Target, an XRE family transcriptional regulator from Paenibacillaceae: MSLGSRIKELRLKRNFTQQDMADRLTMGRSNFGHIENDRVTPTSEDLQTLADILKTSTDYLLGRTDDPEQINSRNGIEDTPEIRAIQRAARNMSSNDQKKMLNMIKAAFEEAFSEDD

Starting antibody Fv: VH: EVQLQESGPSLVKPSQTLSLTCSVTGDSISDDLWSWIRKFPGNKLEYMGYIFDSRSKSYHPSLKSRISITRDTSKNQHYLQLSSVTTEDTATYYCANGGFEYWGEGTLVTVSA VL: DIVLTQSPATLSVTPGDSVSLSCRASQSVEEFLHWYQQKSHESPRLLIKYASSLESGIPSRFSGSGSGTDFTLSINSVETEDFGMYFCQQNYGYIDTFGGGTKLEIK

Predicted complex (target, then binder):
Amino acid sequence: MSLGSRIKELRLKRNFTQQDMADRLTMGRSNFGHIENDRVTPTSEDLQTLADILKTSTDYLLGRTDDPEQINSRNGIEDTPEIRAIQRAARNMSSNDQKKMLNMIKAAFEEAFSEDD
Amino acid sequence: EVQLQESGPSLVKPSQTLSLTCSVTGDSISDDLWSWIRKFPGNKLEYMGYIFDSRSKSYHPSLKSRISITRDTSKNQHYLQLSSVTTEDTATYYCANGGFEYWGEGTLVTVSA
Amino acid sequence: DIVLTQSPATLSVTPGDSVSLSCRASQSVEEFLHWYQQKSHESPRLLIKYASSLESGIPSRFSGSGSGTDFTLSINSVETEDFGMYFCQQNYGYIDTFGGGTKLEIK
């Protein structure tokens, strides 16, 4: 998907008109239309503002990821005291010890893992 | 005037695949997102997901393993498939555009042995 | 997922009364909060988008306010045609969610 197509997808997801986007970017509607149709490349500042307005990342808009979600929208469950403690411990482990930890977790909680884990 | 209409079976057996069609008139489906929403007994609404085009779809995480949303621009239709249904999938199913400005009339689907 | 909690669950009023319906989000949704009416045997109807913007064709007795986590739908002088279900919906998060609804019924 192109930059313009990703912008259009997320604009429609947020229920914004092209005029709504233009107003939030402080630009003309036709200028926004050119960005959405891949006729004009947004500045780096406008790209950041687009990502903020659309609640996404610049990486998604640029096609560097297929995950449109901002990291902040996912922090709830993943930011528990238990998860933070596990992550901190893993950062202090060798690669071999991380593999050992994973095997222990798989053995204890098989239903949480798929075959590709 | 944009109009949406759901069609498909009203009764589905457990473990089967629920298949619904949304027919859109008054505009082309290629210019918008197209969503499926369901309303359970007790008035709980659940957003199921959307399609933008064949490469860009989004599904509710709880449904991701069982749901497929597709479209056919030549027929101006989009489709919901929900596999391995249980009685808990009994609901009124709606299609809508991305802004939820236009909704179909809804179709009650009962999952029962 | 962002949870939307509507209160009260049921609101019984006489035509002519003015009422307020509450929607509270589990985290800030900024102004990405929308209100719908659903009457018996009908599909939902968009009333207000972005917390306070009244949709075209919706009577001016409907209004919305709030931002962040606390939102209110107000109906000034309820008419008999206003009875039904009212839902809030957010599209701030990646997955849209709906509130549990408030039933507005005749006393």

The site spanned the target's helical residues Lys8 to Arg14, the following loop at Asn15 and Phe16, and loop residues Met1, Lys55, Pro68 and Glu69. The heavy chain mainly covered Met1 to Lys13, while the light chain surrounded Arg14 and reached Lys55 and Pro68. Numbering runs sequentially along each chain, and residues without a chain label are the target's. All structures and binding outcomes here were predicted by computation, and none was measured.

## Heavy-chain 53, light-chain 94

The first variant changed heavy-chain aspartate 53 to asparagine and light-chain tyrosine 94 to isoleucine. The aspartate had no steady contact, and the tyrosine lay against Pro68 and Glu69. This variant was predicted to bind more tightly and became the baseline. Light-chain Ile94 kept both contacts and added backbone hydrogen bonds to Lys13 and Glu69, while heavy-chain Asn53 grazed Met1 and Ser5. Light-chain Glu31 gained a salt bridge with Arg24. The smaller isoleucine may have let its loop settle closer, though neither replacement was tested alone.

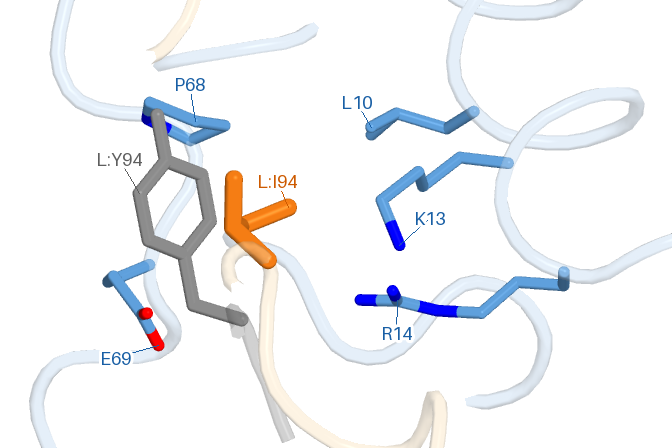
Light-chain tyrosine 94 (old, gray) to isoleucine (new, orange), with target Lys13, Pro68 and Glu69 in blue. Throughout, dashed lines are the polar contacts of just the one model drawn; the text counts only contacts that most of the models share.

## Heavy-chain 52, light-chain 92

Heavy-chain phenylalanine 52, resting on Met1, Lys8, Glu9 and Leu12, became valine. Light-chain tyrosine 92, which touched Lys55 and bonded to Arg14 through its backbone, became glycine. The variant scored far below the baseline. No reliable bound arrangement emerged, perhaps because two broad aromatic surfaces disappeared at once.

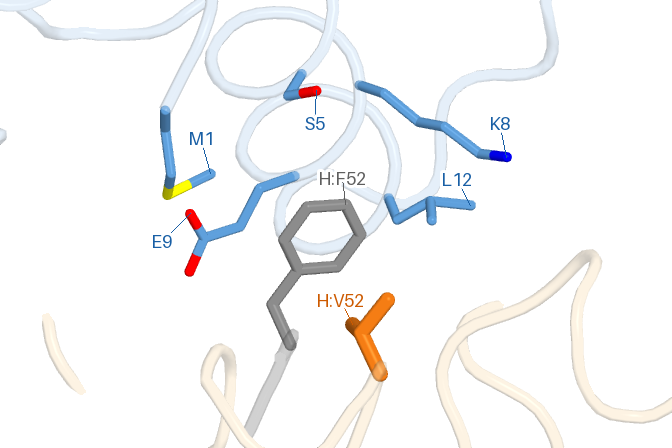
Heavy-chain phenylalanine 52 to valine, beside target Met1, Lys8, Glu9 and Leu12.

## Light-chain 50 and 96

Light-chain tyrosine 50 went to serine and light-chain aspartate 96 to phenylalanine. The tyrosine had touched Phe16 and hydrogen-bonded to the Arg14 and Asn15 backbone; the aspartate had paired with Lys13. The result was a poorer predicted binder. The serine made no lasting contact, probably being too short, and the phenylalanine met Lys13 without balancing its charge.

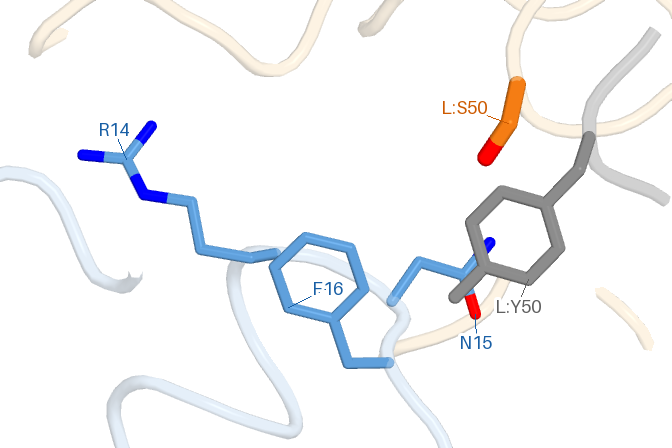
Light-chain tyrosine 50 to serine, near target Arg14, Asn15 and Phe16.

## Heavy-chain 53, light-chain 32

Heavy-chain asparagine 53, at the fringe by Met1 and Ser5, became valine. Light-chain phenylalanine 32, lying against Arg14, Phe16 and Lys55, became glutamate. Predicted binding was far weaker. The valine lost touch with the target, and the glutamate formed salt bridges with Arg14 and Lys55 but left Phe16. Burying a charge costs favorable contact with water, which may have outweighed the new pairings.

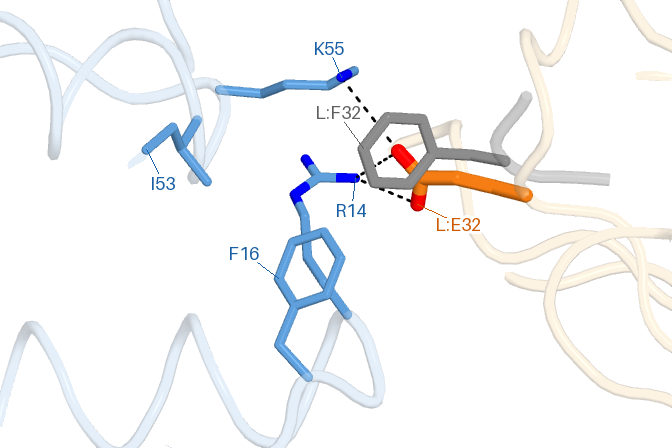
Light-chain phenylalanine 32 to glutamate, among target Arg14, Phe16 and Lys55.

## Heavy-chain 99, light-chain 32

Next, heavy-chain glycine 99, which only brushed Asn15, was changed to tyrosine, and light-chain phenylalanine 32 to methionine. This variant scored below the baseline. The tyrosine reached Arg11, Leu12, Asn15 and Phe16, while the methionine held Arg14 and Lys55 but not Phe16. Losing the ring, or straining a loop suited to glycine, could have offset the added contacts.

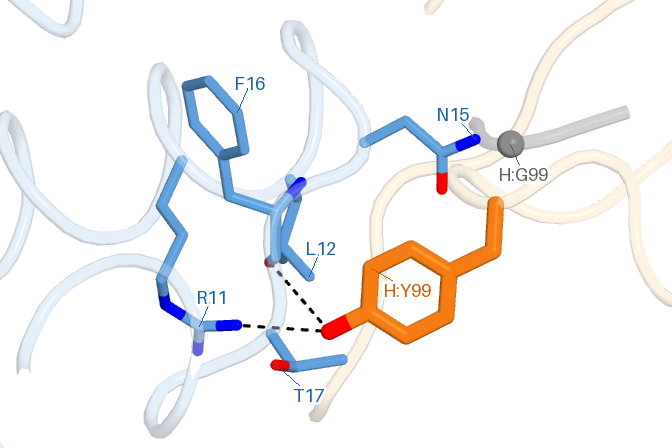
Heavy-chain glycine 99 to tyrosine, with target Arg11, Leu12, Asn15 and Phe16.

## Light-chain 32 and 94

Light-chain phenylalanine 32 became tyrosine, and light-chain isoleucine 94, next to Pro68 and Glu69, became phenylalanine. Predicted binding stayed about the same, so the baseline stood. The tyrosine preserved the ring's contacts and hydrogen-bonded to the Ile53 backbone. The new phenylalanine leaned on Lys13 but lost the backbone bond to Glu69, and light-chain Asn91 lost two hydrogen bonds. Gains and losses may have cancelled.

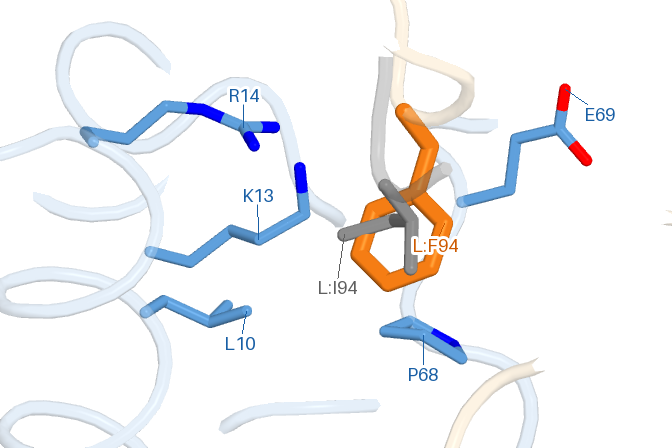
Light-chain isoleucine 94 to phenylalanine, near target Lys13, Pro68 and Glu69.

## Heavy-chain 55 and 101, light-chain 94

Light-chain isoleucine 94 to phenylalanine was now combined with heavy-chain arginine 55 to glutamate and heavy-chain glutamate 101 to alanine. The arginine had touched Met1, and the glutamate had skimmed Asn15. The variant scored about level with the baseline and was not kept. The new glutamate still touched Met1, the alanine made no steady contact, and the phenylalanine behaved as before. Neither original charge appeared essential.

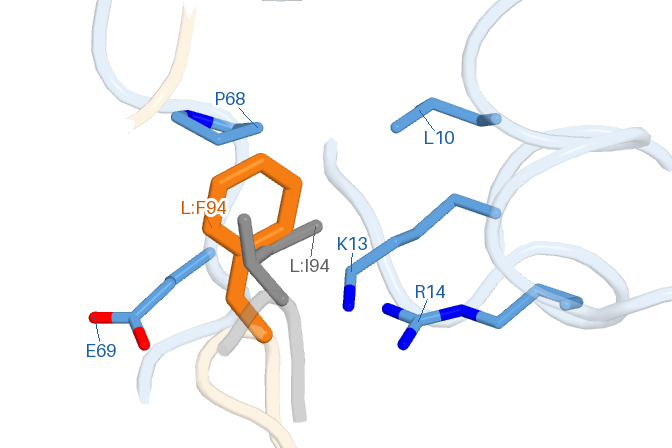
Light-chain isoleucine 94 to phenylalanine, alongside target Lys13, Pro68 and Glu69.

## Heavy-chain 50, light-chain 93

Heavy-chain tyrosine 50, which lay on Glu9 and Lys13 and hydrogen-bonded to Glu9, became tryptophan. Light-chain glycine 93, whose backbone bonded to Arg14, became histidine. The variant was predicted to bind more weakly. The histidine retained that backbone bond, while the tryptophan kept the packing but lost the bond to Glu9. The missing hydroxyl was a plausible cause, though the glycine's flexibility may also have mattered.

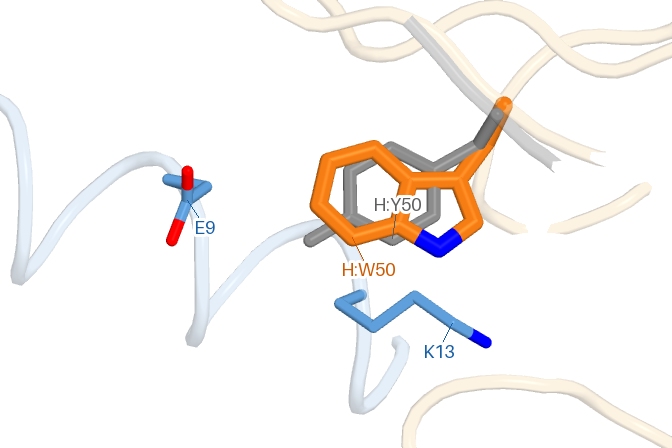
Heavy-chain tyrosine 50 to tryptophan, against target Glu9 and Lys13.

## Heavy-chain 99, light-chain 50

Heavy-chain glycine 99, near Asn15, went to leucine, and light-chain tyrosine 50, along Arg14 to Phe16, went to isoleucine. This made a poorer predicted binder. The leucine gained contacts with Leu12 and Asn15. The isoleucine still touched Phe16 but could not hydrogen-bond to the target backbone. Together with the earlier serine, this suggested that the position needed both reach and a polar tip.

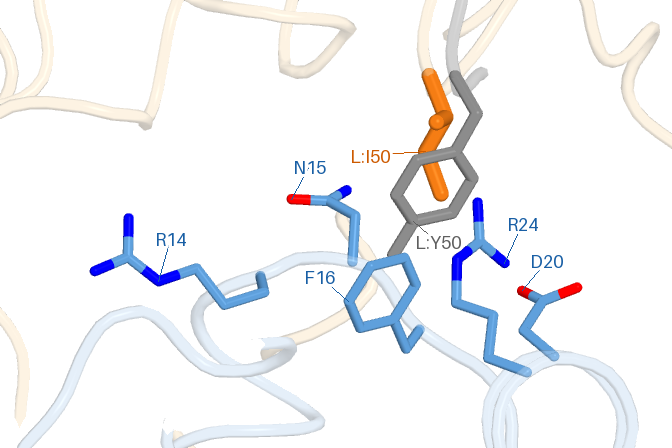
Light-chain tyrosine 50 to isoleucine near target Arg14, Asn15 and Phe16, with the old binder overlaid on the new pose.

## Heavy-chain 32, light-chain 94

Heavy-chain aspartate 32, in marginal contact with Leu12, became glycine, again alongside light-chain isoleucine 94 to phenylalanine. The prediction hardly moved, and the baseline remained. The glycine stayed marginal, and the phenylalanine again covered Lys13, Pro68 and Glu69. Light-chain position 94 seemed to accept either hydrophobic residue.

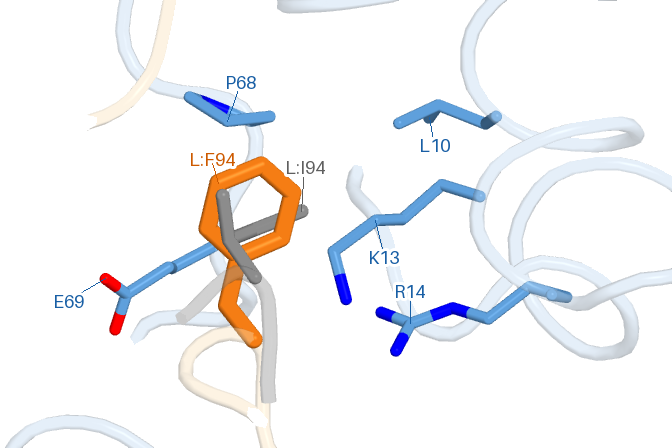
Light-chain isoleucine 94 to phenylalanine, with target Lys13, Pro68 and Glu69 nearby.

## Heavy-chain 52, light-chain 92 revisited

Heavy-chain phenylalanine 52, on the Met1 to Leu12 patch, became glutamine, and light-chain tyrosine 92, against Lys55, became arginine. The variant was predicted to bind far more weakly. The glutamine touched only Glu9. The arginine kept the old contacts but put positive charge close to Arg14. Lost packing and repulsion could both have contributed.

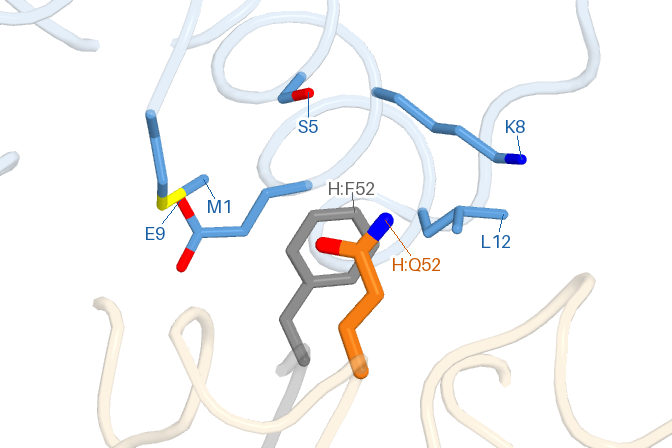
Heavy-chain phenylalanine 52 to glutamine, facing target Met1, Lys8, Glu9 and Leu12.

## Heavy-chain 53, light-chain 32 revisited

Heavy-chain asparagine 53, by Met1 and Ser5, returned to aspartate, and light-chain phenylalanine 32, on Arg14, Phe16 and Lys55, became tyrosine. This better predicted binder became the baseline. The aspartate merely grazed Met1, while the tyrosine kept the ring's packing and again bonded to the Ile53 backbone. That bond may have helped, but the same tyrosine had brought no gain with a different partner replacement.

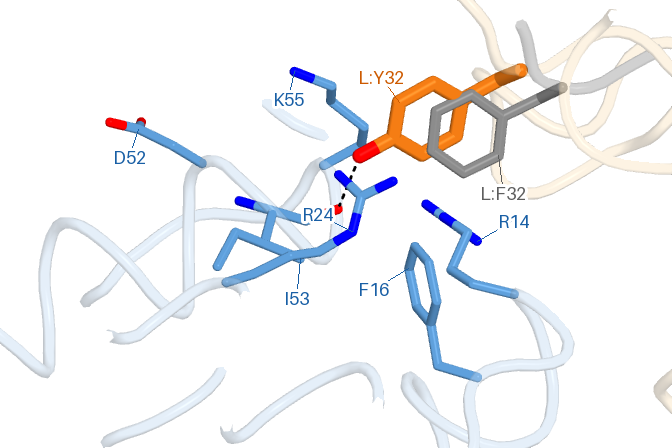
Light-chain phenylalanine 32 to tyrosine, with target Arg14, Phe16, Ile53 and Lys55.

## Heavy-chain 53, 58 and 100

Three heavy-chain replacements came together: aspartate 53 to asparagine, serine 58 to tyrosine and phenylalanine 100 to leucine. The first two old residues had skimmed Met1 and Pro68 respectively, and the third had no steady contact. The variant scored above the baseline, and all three were carried forward. The tyrosine settled against Pro68, while the other two positions engaged the target no more than before. Heavy-chain Gly99 gained a backbone bond to Leu12, which heavy-chain Phe52 stopped touching. Aromatic rings pack well on proline, a likely but unisolated contribution.

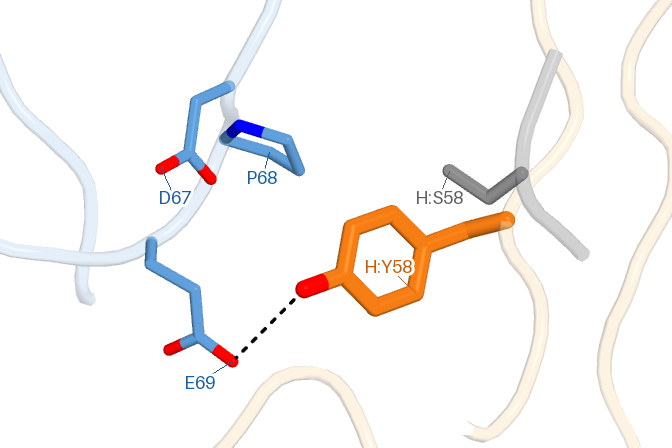
Heavy-chain serine 58 to tyrosine, beside target Asp67, Pro68 and Glu69.

## Heavy-chain 32, light-chain 92

Heavy-chain aspartate 32, at the edge of Leu12, became leucine, and light-chain tyrosine 92, against Lys55, became serine. Predicted binding weakened. The leucine remained peripheral, while the serine kept the backbone bond to Arg14 but lost Lys55. This suggested that the tyrosine ring itself contributed.

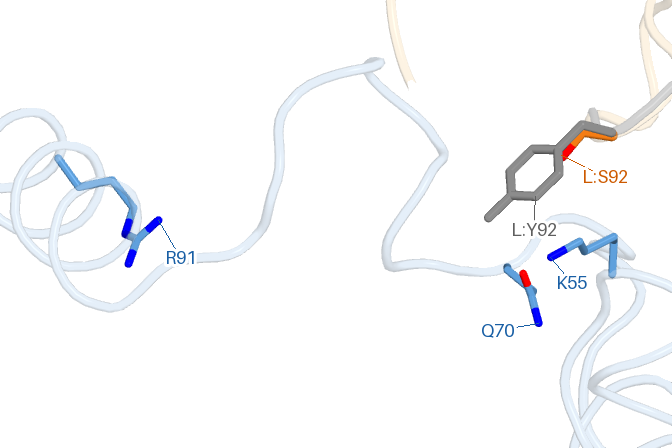
Light-chain tyrosine 92 to serine, near target Lys55 and Gln70.

## Heavy-chain 55, light-chain 28

Heavy-chain arginine 55, now only brushing Met1, became leucine, and light-chain serine 28, without steady contact, became glycine. The variant scored about the same as the baseline and was not adopted. The leucine rested on Met1 and the glycine stayed clear, consistent with both positions being peripheral.

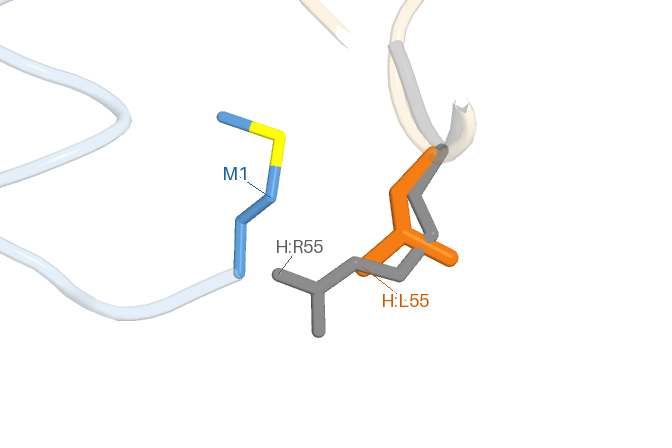
Heavy-chain arginine 55 to leucine, next to target Met1.

## The resulting design

The best design combined heavy-chain Asn53, Tyr58 and Leu100 with light-chain Tyr32 and Ile94. It scored far above the start, with a confidently modelled interface.

Final Fv: VH: EVQLQESGPSLVKPSQTLSLTCSVTGDSISDDLWSWIRKFPGNKLEYMGYIFNSRSKYYHPSLKSRISITRDTSKNQHYLQLSSVTTEDTATYYCANGGLEYWGEGTLVTVSA VL: DIVLTQSPATLSVTPGDSVSLSCRASQSVEEYLHWYQQKSHESPRLLIKYASSLESGIPSRFSGSGSGTDFTLSINSVETEDFGMYFCQQNYGIIDTFGGGTKLEIK

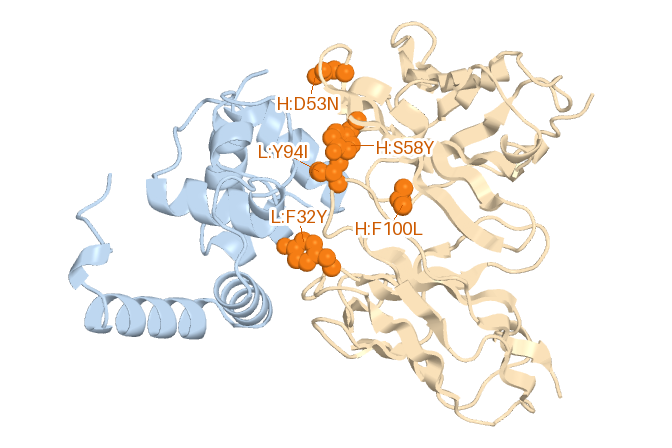
The final complex, with the target pale blue, the binder pale orange and side chains differing from the start as orange spheres.

Replacements always came in groups, so preferences at single positions are inferences. The predictions favored aromatic rings over the target's nonpolar surfaces, including the stems of its charged side chains: heavy-chain Phe52 on Met1, Lys8 and Glu9, heavy-chain Tyr58 on Pro68, light-chain Tyr92 on Lys55, and light-chain Tyr32 across Arg14, Phe16 and Lys55. They also favored tyrosine at position 50 of both chains, bonding to Glu9 from the heavy chain and the Arg14 backbone from the light chain.

Around these rings, the favored design held Arg14 with the backbone of light-chain residues 91 and 92, and set a hydrophobic light-chain residue 94 against Pro68. Acidic light-chain residues 30, 31 and 96 met Lys55, Arg24 and Lys13 respectively. The predictions argued against trading the central rings for small or charged residues, placing positive charge near Arg14, or enlarging heavy-chain Gly99, even when new contacts appeared.